A binder for this site on an EthD domain-containing protein faces a mixed chemical problem. The surface, mostly helices with some adjoining strand, sets greasy side chains that favor burial beside polar and charged groups that need partners when water is displaced. The binder here is a nanobody. All structures are computed, and every verdict on binding is a prediction from the modelled interface, not a measurement.

Target sequence: MKVMILLKRKAGMSHADFVDHYENSHVVLAHRYLGHLFVDYRRNYPLPVLEQVGEEPNPAVADSPFDAITEIWLEDHAAWLEMQRIIADPVIGKIFMDDEEHFLDRPSLRIFPCHEVHSQAERAS

Starting nanobody: QVQLVESGGGLVQPGRSLRLSCAASGYKVFLFKRAWYRQAPGKQRELVASIDSLGYIDYADSVKGRFTISRDNGKNTVYLQMNSLKPEDTAVYYCNVADSDYWGQGTQVTVSS

Residues are numbered sequentially along each chain, not by an antibody scheme. Each mutant is made from, and compared with, the baseline: the best design so far.

The first mutant is Tyr27Phe, in the binder's CDR1 loop. The tyrosine lies against the target's Gly93, Phe96, Met97 and Glu100, and hydrogen-bonds to that glutamate. Predicted binding is essentially unchanged, so the baseline stays. Phenylalanine loses the bond but keeps those neighbors and reaches Ile87, suggesting that ring contact can do much of the work.

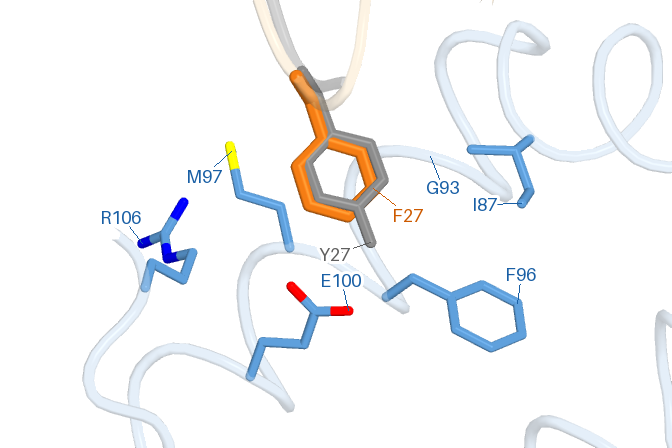
Tyr27Phe, with the old side chain gray, the new one orange, and target residues including Phe96, Met97 and Glu100 blue. Here and below, any dashes link polar atoms that lie close in one sampled model; the text goes by what most predictions agree on, which may be fewer bonds.

Lys33Arg in CDR1 comes together with Leu54Gly in CDR2. Lys33 touches target Leu81 and makes a backbone hydrogen bond to Gln84, while Leu54 rests on target Pro113. The modelled interface deteriorates sharply. The mutant cannot be placed reliably on the target, so there are no new contacts to read. Removing leucine's nonpolar side chain could be costly, but either change may be responsible.

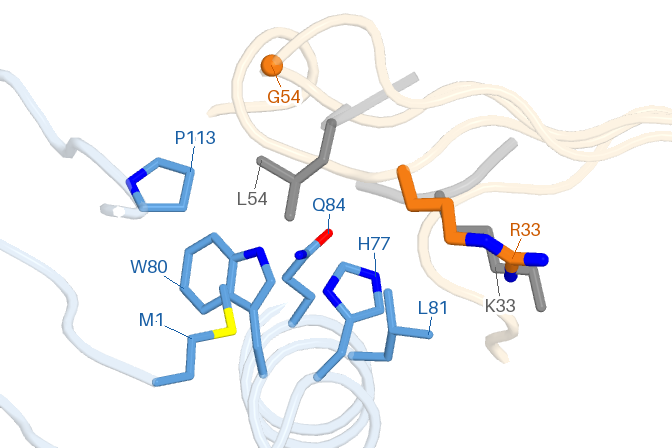
Lys33Arg and Leu54Gly, with target Leu81, Gln84 and Pro113.

Phe32Met replaces a CDR1 ring that sits against target Gln84, Ile87 and Ala88. Predicted binding is stronger, and Met32 enters the baseline. Methionine meets the same residues, and binder Lys28 now touches target Ile87. A flexible, unbranched side chain may follow this helix surface better than a rigid ring.

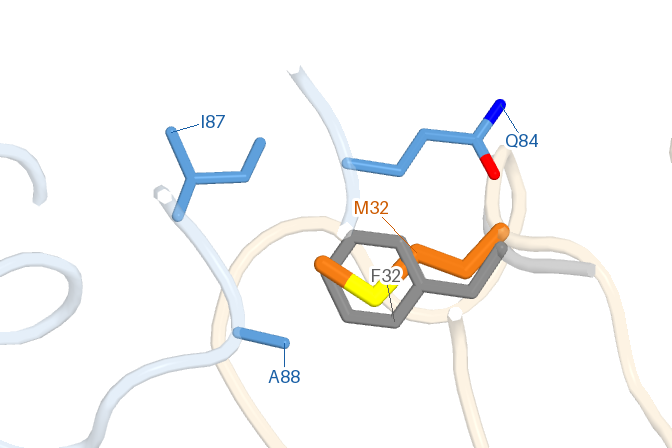
Phe32Met beside target Gln84, Ile87 and Ala88.

The next mutant combines Tyr27His, Lys33Glu and, in CDR2, Tyr56Trp. Tyr27 now touches target Ile87 as well as its original partners, Lys33 meets Leu81 and Gln84, and Tyr56 leans on target His77. The result is much weaker predicted binding. His27 retains only Met97 and hydrogen-bonds to target Arg106 instead of Glu100. Glu33 and Trp56 keep their predecessors' contacts, and binder Leu54 gains target Trp80. Lost coverage at position 27 and the reversed charge at 33 are both suspects.

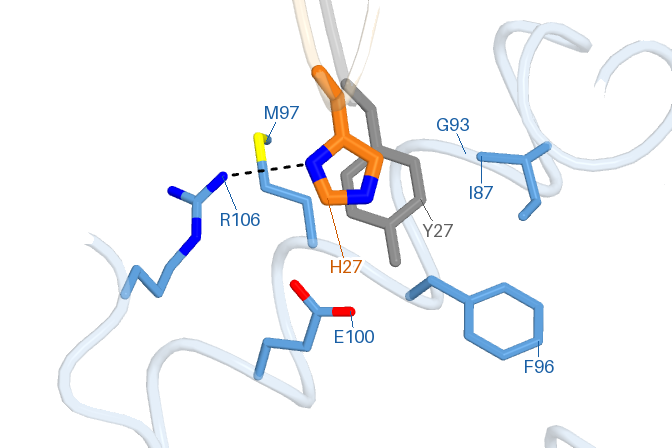
Tyr27His with target Met97, Glu100 and Arg106.

Tyr27His and Lys33Glu are then tried as a pair, replacing the same ring by target Glu100 and the same lysine by Leu81. Again the modelled interface deteriorates greatly. His27 shifts to Met97 and Arg106 as before, so the loss does not require Trp56.

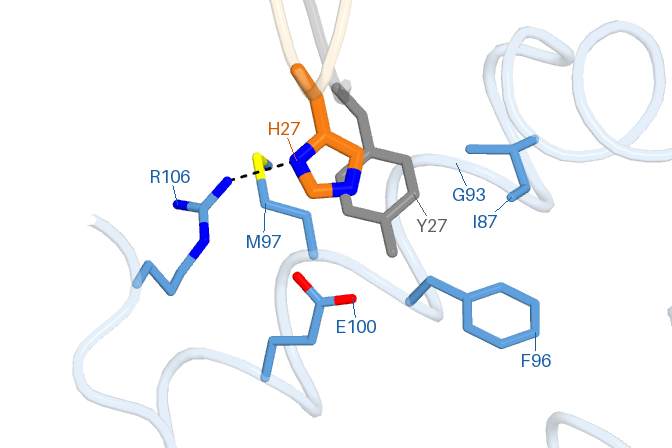
Tyr27His amid target Phe96, Met97, Glu100 and Arg106.

Lys33Glu alone reverses the charge next to target Leu81 and Gln84. Predicted binding is weaker, though the drop is smaller than for the pair. The Leu81 contact and backbone bond both survive, so contacts do not explain it; a longer-range electrostatic penalty is possible. The comparison implies that His27 adds a cost of its own in this background.

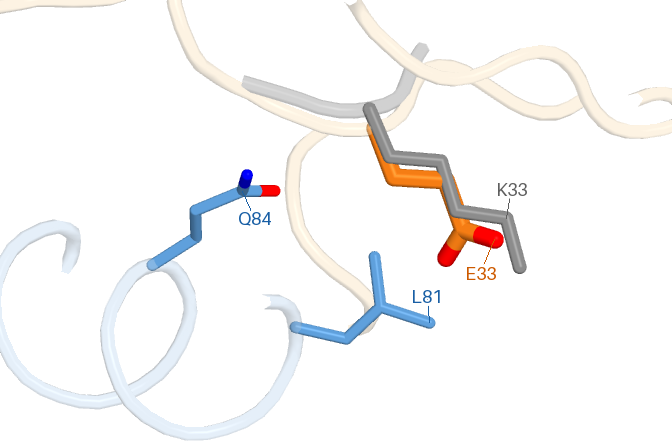
Lys33Glu next to target Leu81 and Gln84.

Leu31Phe in CDR1 is paired with Asp101Glu in CDR3. Leu31 touches target Trp80 and Gln84, with a backbone bond to the latter, whereas Asp101 has no lasting partner on the target. The modelled interface improves, and both changes are carried forward. Phe31 keeps leucine's contacts and adds target Ile111. Binder Leu54 gains Trp80, while Lys28 leaves Ile87. Since Glu101 also stays clear of the target, the larger ring filling a nonpolar space is the likelier cause, although neither change is tested alone.

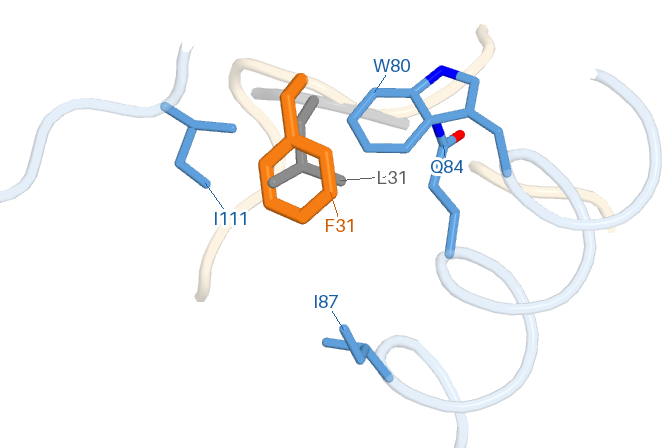
Leu31Phe among target Trp80, Gln84, Ile87 and Ile111.

Another mutant carries Lys33Gln, Leu54Ile and the CDR3 change Tyr102Phe. On the target, Lys33 meets Leu81 and Gln84, Leu54 now spans Met1, Trp80 and Pro113, and Tyr102 covers Pro90. Binding is predicted to be far weaker. Gln33 preserves its contacts, but Ile54 keeps only Pro113, Phe102 has no steady partner, and binder Tyr27 loses Ile87. Several small packing losses may add up.

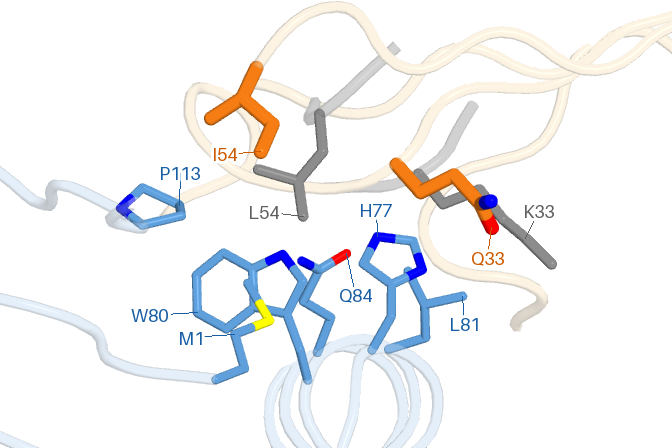
Leu54Ile and Lys33Gln, with target Met1, Trp80, Leu81, Gln84 and Pro113.

Tyr27His and Lys33Glu return on the updated baseline, where Tyr27 still covers the target patch from Ile87 to Glu100 and Lys33 still meets Leu81 and Gln84. Predicted binding weakens. This time His27 keeps the Glu100 hydrogen bond and touches Phe96 and Met97, which may explain the milder loss. Contacts at position 33 are unchanged.

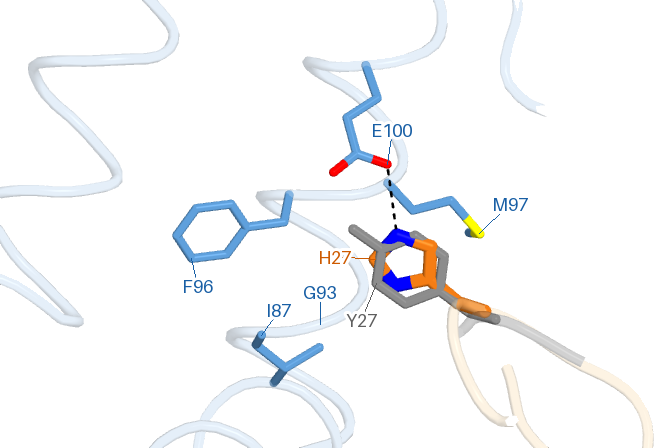
Tyr27His facing target Phe96, Met97 and Glu100.

Phe31Val, Ser100Asp and Tyr102Arg alter CDR1 and CDR3 together. Phe31 lies among target Trp80, Gln84 and Ile111, binder Ser100 grazes Ala88, and Tyr102 rests on Pro90. The modelled interface deteriorates markedly. Val31 keeps only Trp80 and its backbone bond, and Asp100 makes no persistent contact. Arg102 retains Pro90 and bonds to the Ala88 backbone, while binder Lys28 gains Ile87 and Ile111. Valine may be too short to replace the ring, though the other changes could contribute.

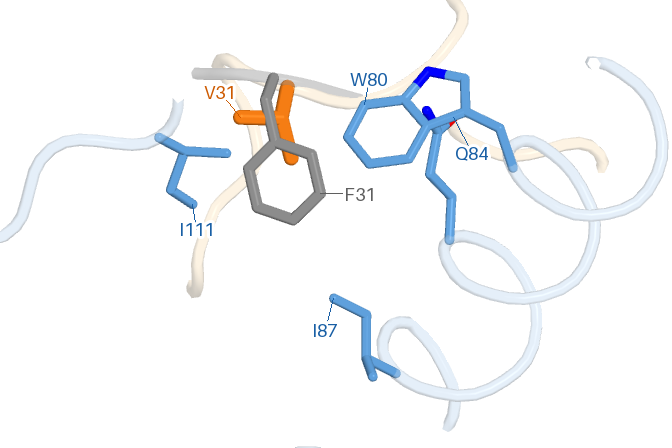
Phe31Val with target Trp80, Gln84 and Ile111.

Phe31Tyr adds just a hydroxyl to the ring lying by target Trp80, Gln84 and Ile111. Weaker predicted binding follows. Tyr31 holds Ile111 and the backbone bond but no longer nestles against Trp80 or Gln84, and binder Phe30 loses Ile111. A polar tip seems to suit this largely greasy spot poorly.

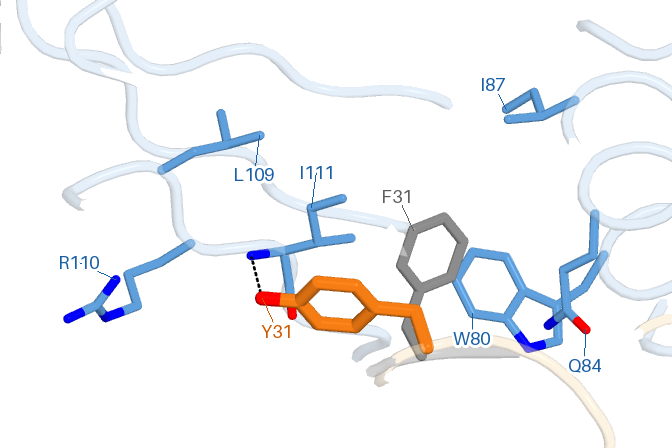
Phe31Tyr near target Trp80, Gln84, Leu109 and Ile111.

Lys28Arg and Leu54Ile change a CDR1 lysine salt-bridged to target Glu100 and the leucine spanning Met1, Trp80 and Pro113. The modelled interface deteriorates. Arg28 keeps the bridge and reaches target Leu109, but brings its positive charge near Arg106. Ile54 trades Met1 and Trp80 for His77. Charge repulsion or isoleucine's branching near the backbone could each account for the result.

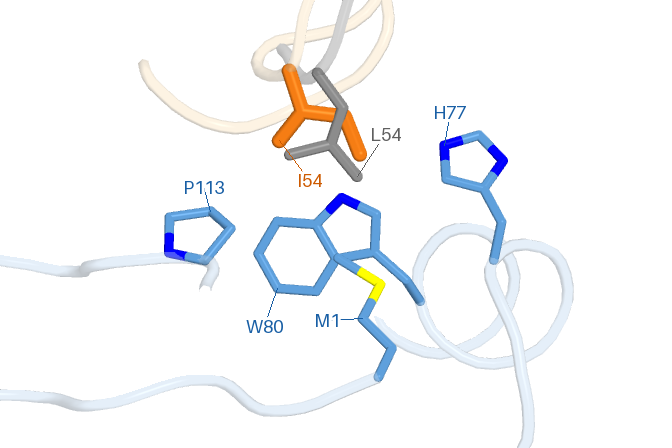
Leu54Ile with target Met1, His77, Trp80 and Pro113.

Ala98Val enlarges a small CDR3 side chain that abuts target Gln84. Predicted binding is much weaker. Val98 has no stable target contact, while new ones appear elsewhere: binder Phe31 with Ile87, Asp52 with Leu81, and Ser53 with Trp80. The added bulk probably shifts how the nanobody sits, so new contacts need not mean a better fit.

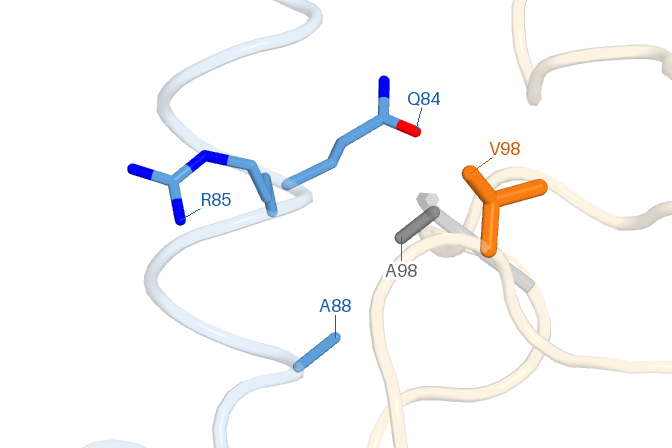
Ala98Val beside target Gln84, Arg85 and Ala88.

Phe31Pro and Ser53Ile replace the ring by target Trp80, Gln84 and Ile111, and a CDR2 serine that brushes Trp80 and Gln84. There is a large deterioration in the modelled interface. Pro31 retains only Trp80 and the backbone bond, Ile53 skims Trp80, and binder Tyr27 loses its packing against Phe96 and Glu100. Proline may both underfill the site and bend CDR1, but its effect is not isolated.

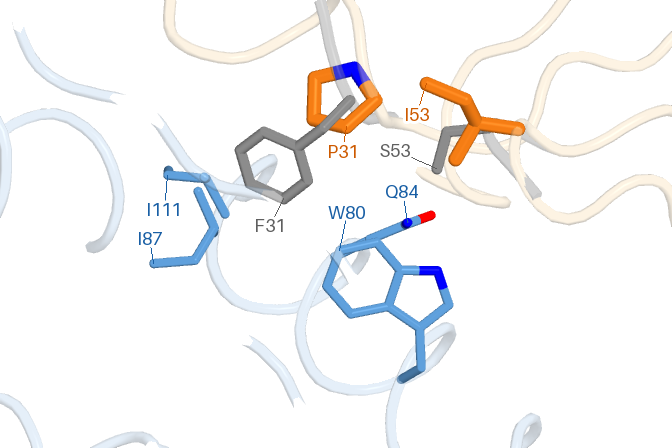
Phe31Pro and Ser53Ile, with target Trp80, Gln84 and Ile111.

Phe31Tyr is next combined with Ser100Trp, altering that same ring and the serine at the edge of target Ala88. Predicted binding comes out far weaker. Yet Tyr31 keeps all of phenylalanine's partners here, Trp100 spreads over target Ala88, Asp89 and Pro90, and binder Tyr102 bonds to the Ala88 backbone. These contacts do not explain the loss.

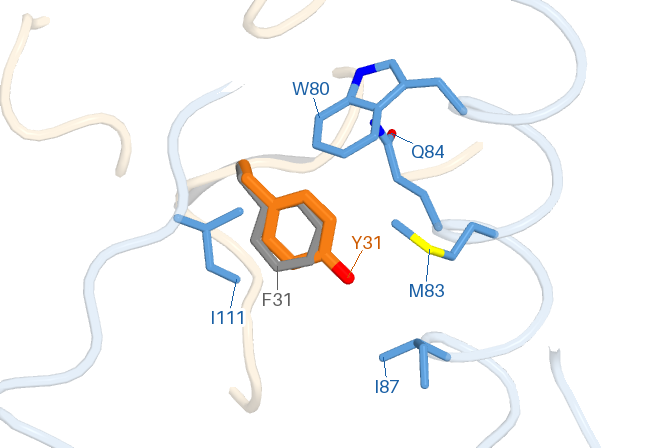
Phe31Tyr among target Trp80, Met83, Gln84 and Ile111.

Lys28Leu, Phe31Leu and Lys33Leu all fall in CDR1. The old residues supply, respectively, the salt bridge to target Glu100, the ring by Trp80, and the contact with Leu81. The modelled interface deteriorates. Leu28 exchanges the bridge for contact with Ile87, Leu31 keeps the ring's partners, and Leu33 retains only its backbone bond to Gln84. Less bulk at 31 and the loss of Leu81 are plausible causes.

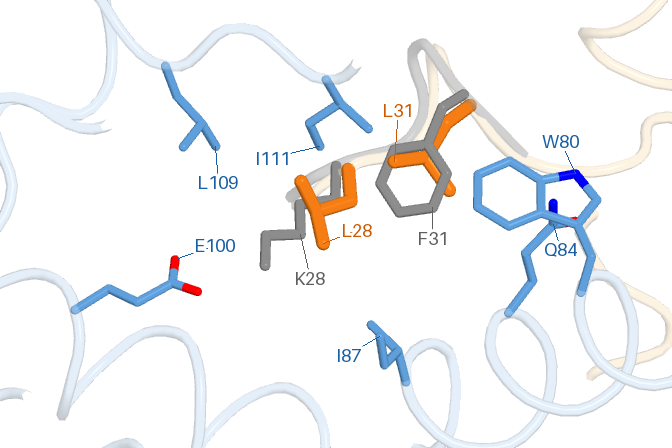
Phe31Leu and Lys28Leu, with target Trp80, Ile87, Glu100 and Ile111.

Tyr27His, Lys28Leu and Tyr56Trp make up the next mutant. Tyr27 covers the target patch around Phe96 and Met97, both it and Lys28 bond to Glu100, and Tyr56 leans on His77. Predicted binding is stronger, and this becomes the baseline. His27 touches Phe96, Met97 and Glu100 and keeps the hydrogen bond, Leu28 meets Ile87, Trp56 stays on His77, and binder Ser100 settles against Ala88. Each change has appeared in a mutant predicted to be weaker, but always with Lys33 replaced. Perhaps histidine satisfies Glu100 while leucine buries nonpolar surface; no single change can be credited.

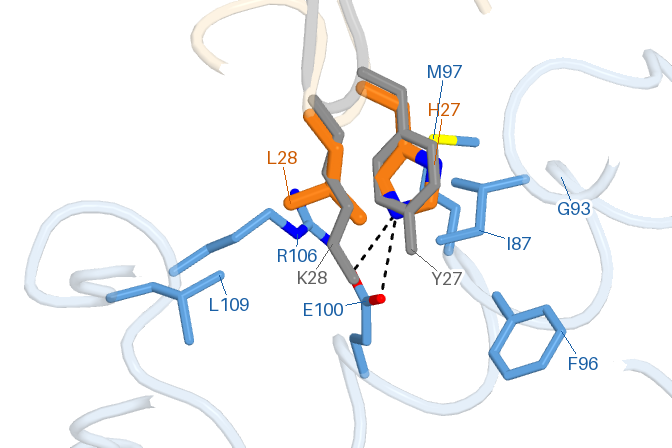
Tyr27His and Lys28Leu, with target Ile87, Phe96, Met97 and Glu100.

That mutant is the best design overall, with a confidently modelled interface and much stronger predicted binding than the start. It carries Tyr27His, Lys28Leu, Leu31Phe, Phe32Met, Tyr56Trp and Asp101Glu.

Final sequence: QVQLVESGGGLVQPGRSLRLSCAASGHLVFFMKRAWYRQAPGKQRELVASIDSLGWIDYADSVKGRFTISRDNGKNTVYLQMNSLKPEDTAVYYCNVADSEYWGQGTQVTVSS

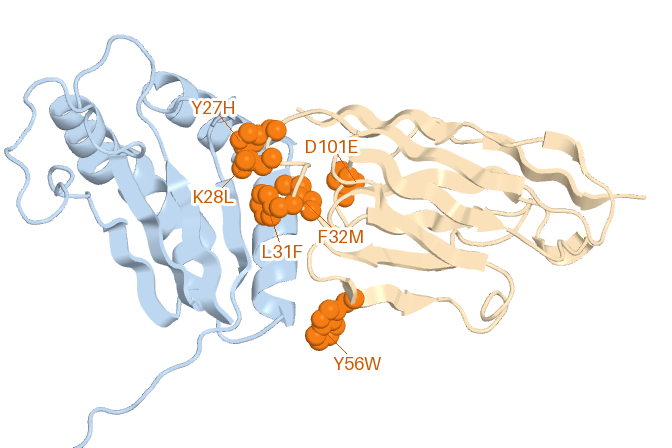
The whole final complex, with the target pale blue, the binder pale orange, and side chains that differ from the start as orange spheres.

The predictions favor an interface centered on CDR1. They prefer phenylalanine at binder position 31, against target Trp80 and Ile111, flexible methionine at 32, along Ile87 and Ala88, and lysine at 33, beside Leu81, with backbone bonds from 31 and 33 to Gln84. Position 27 suits a ring over target Phe96 and Met97. Tyrosine and phenylalanine perform alike there, while histidine is favored only in the combination with Leu28, Trp56 and a retained Lys33. In that setting the salt bridge from position 28 is dispensable.

Around this core, the favored design keeps Leu54 across target Met1, Trp80 and Pro113, an aromatic residue at 56 on His77, small Ala98 against Gln84, and Tyr102 on Pro90. The clearest things to avoid are glutamate at 33, a ring hydroxyl at 31 and valine's extra bulk at 98. Valine or proline at 31, glycine or isoleucine at 54, and aspartate or tryptophan at binder position 100 also look unfavorable, although that evidence comes only from combined changes.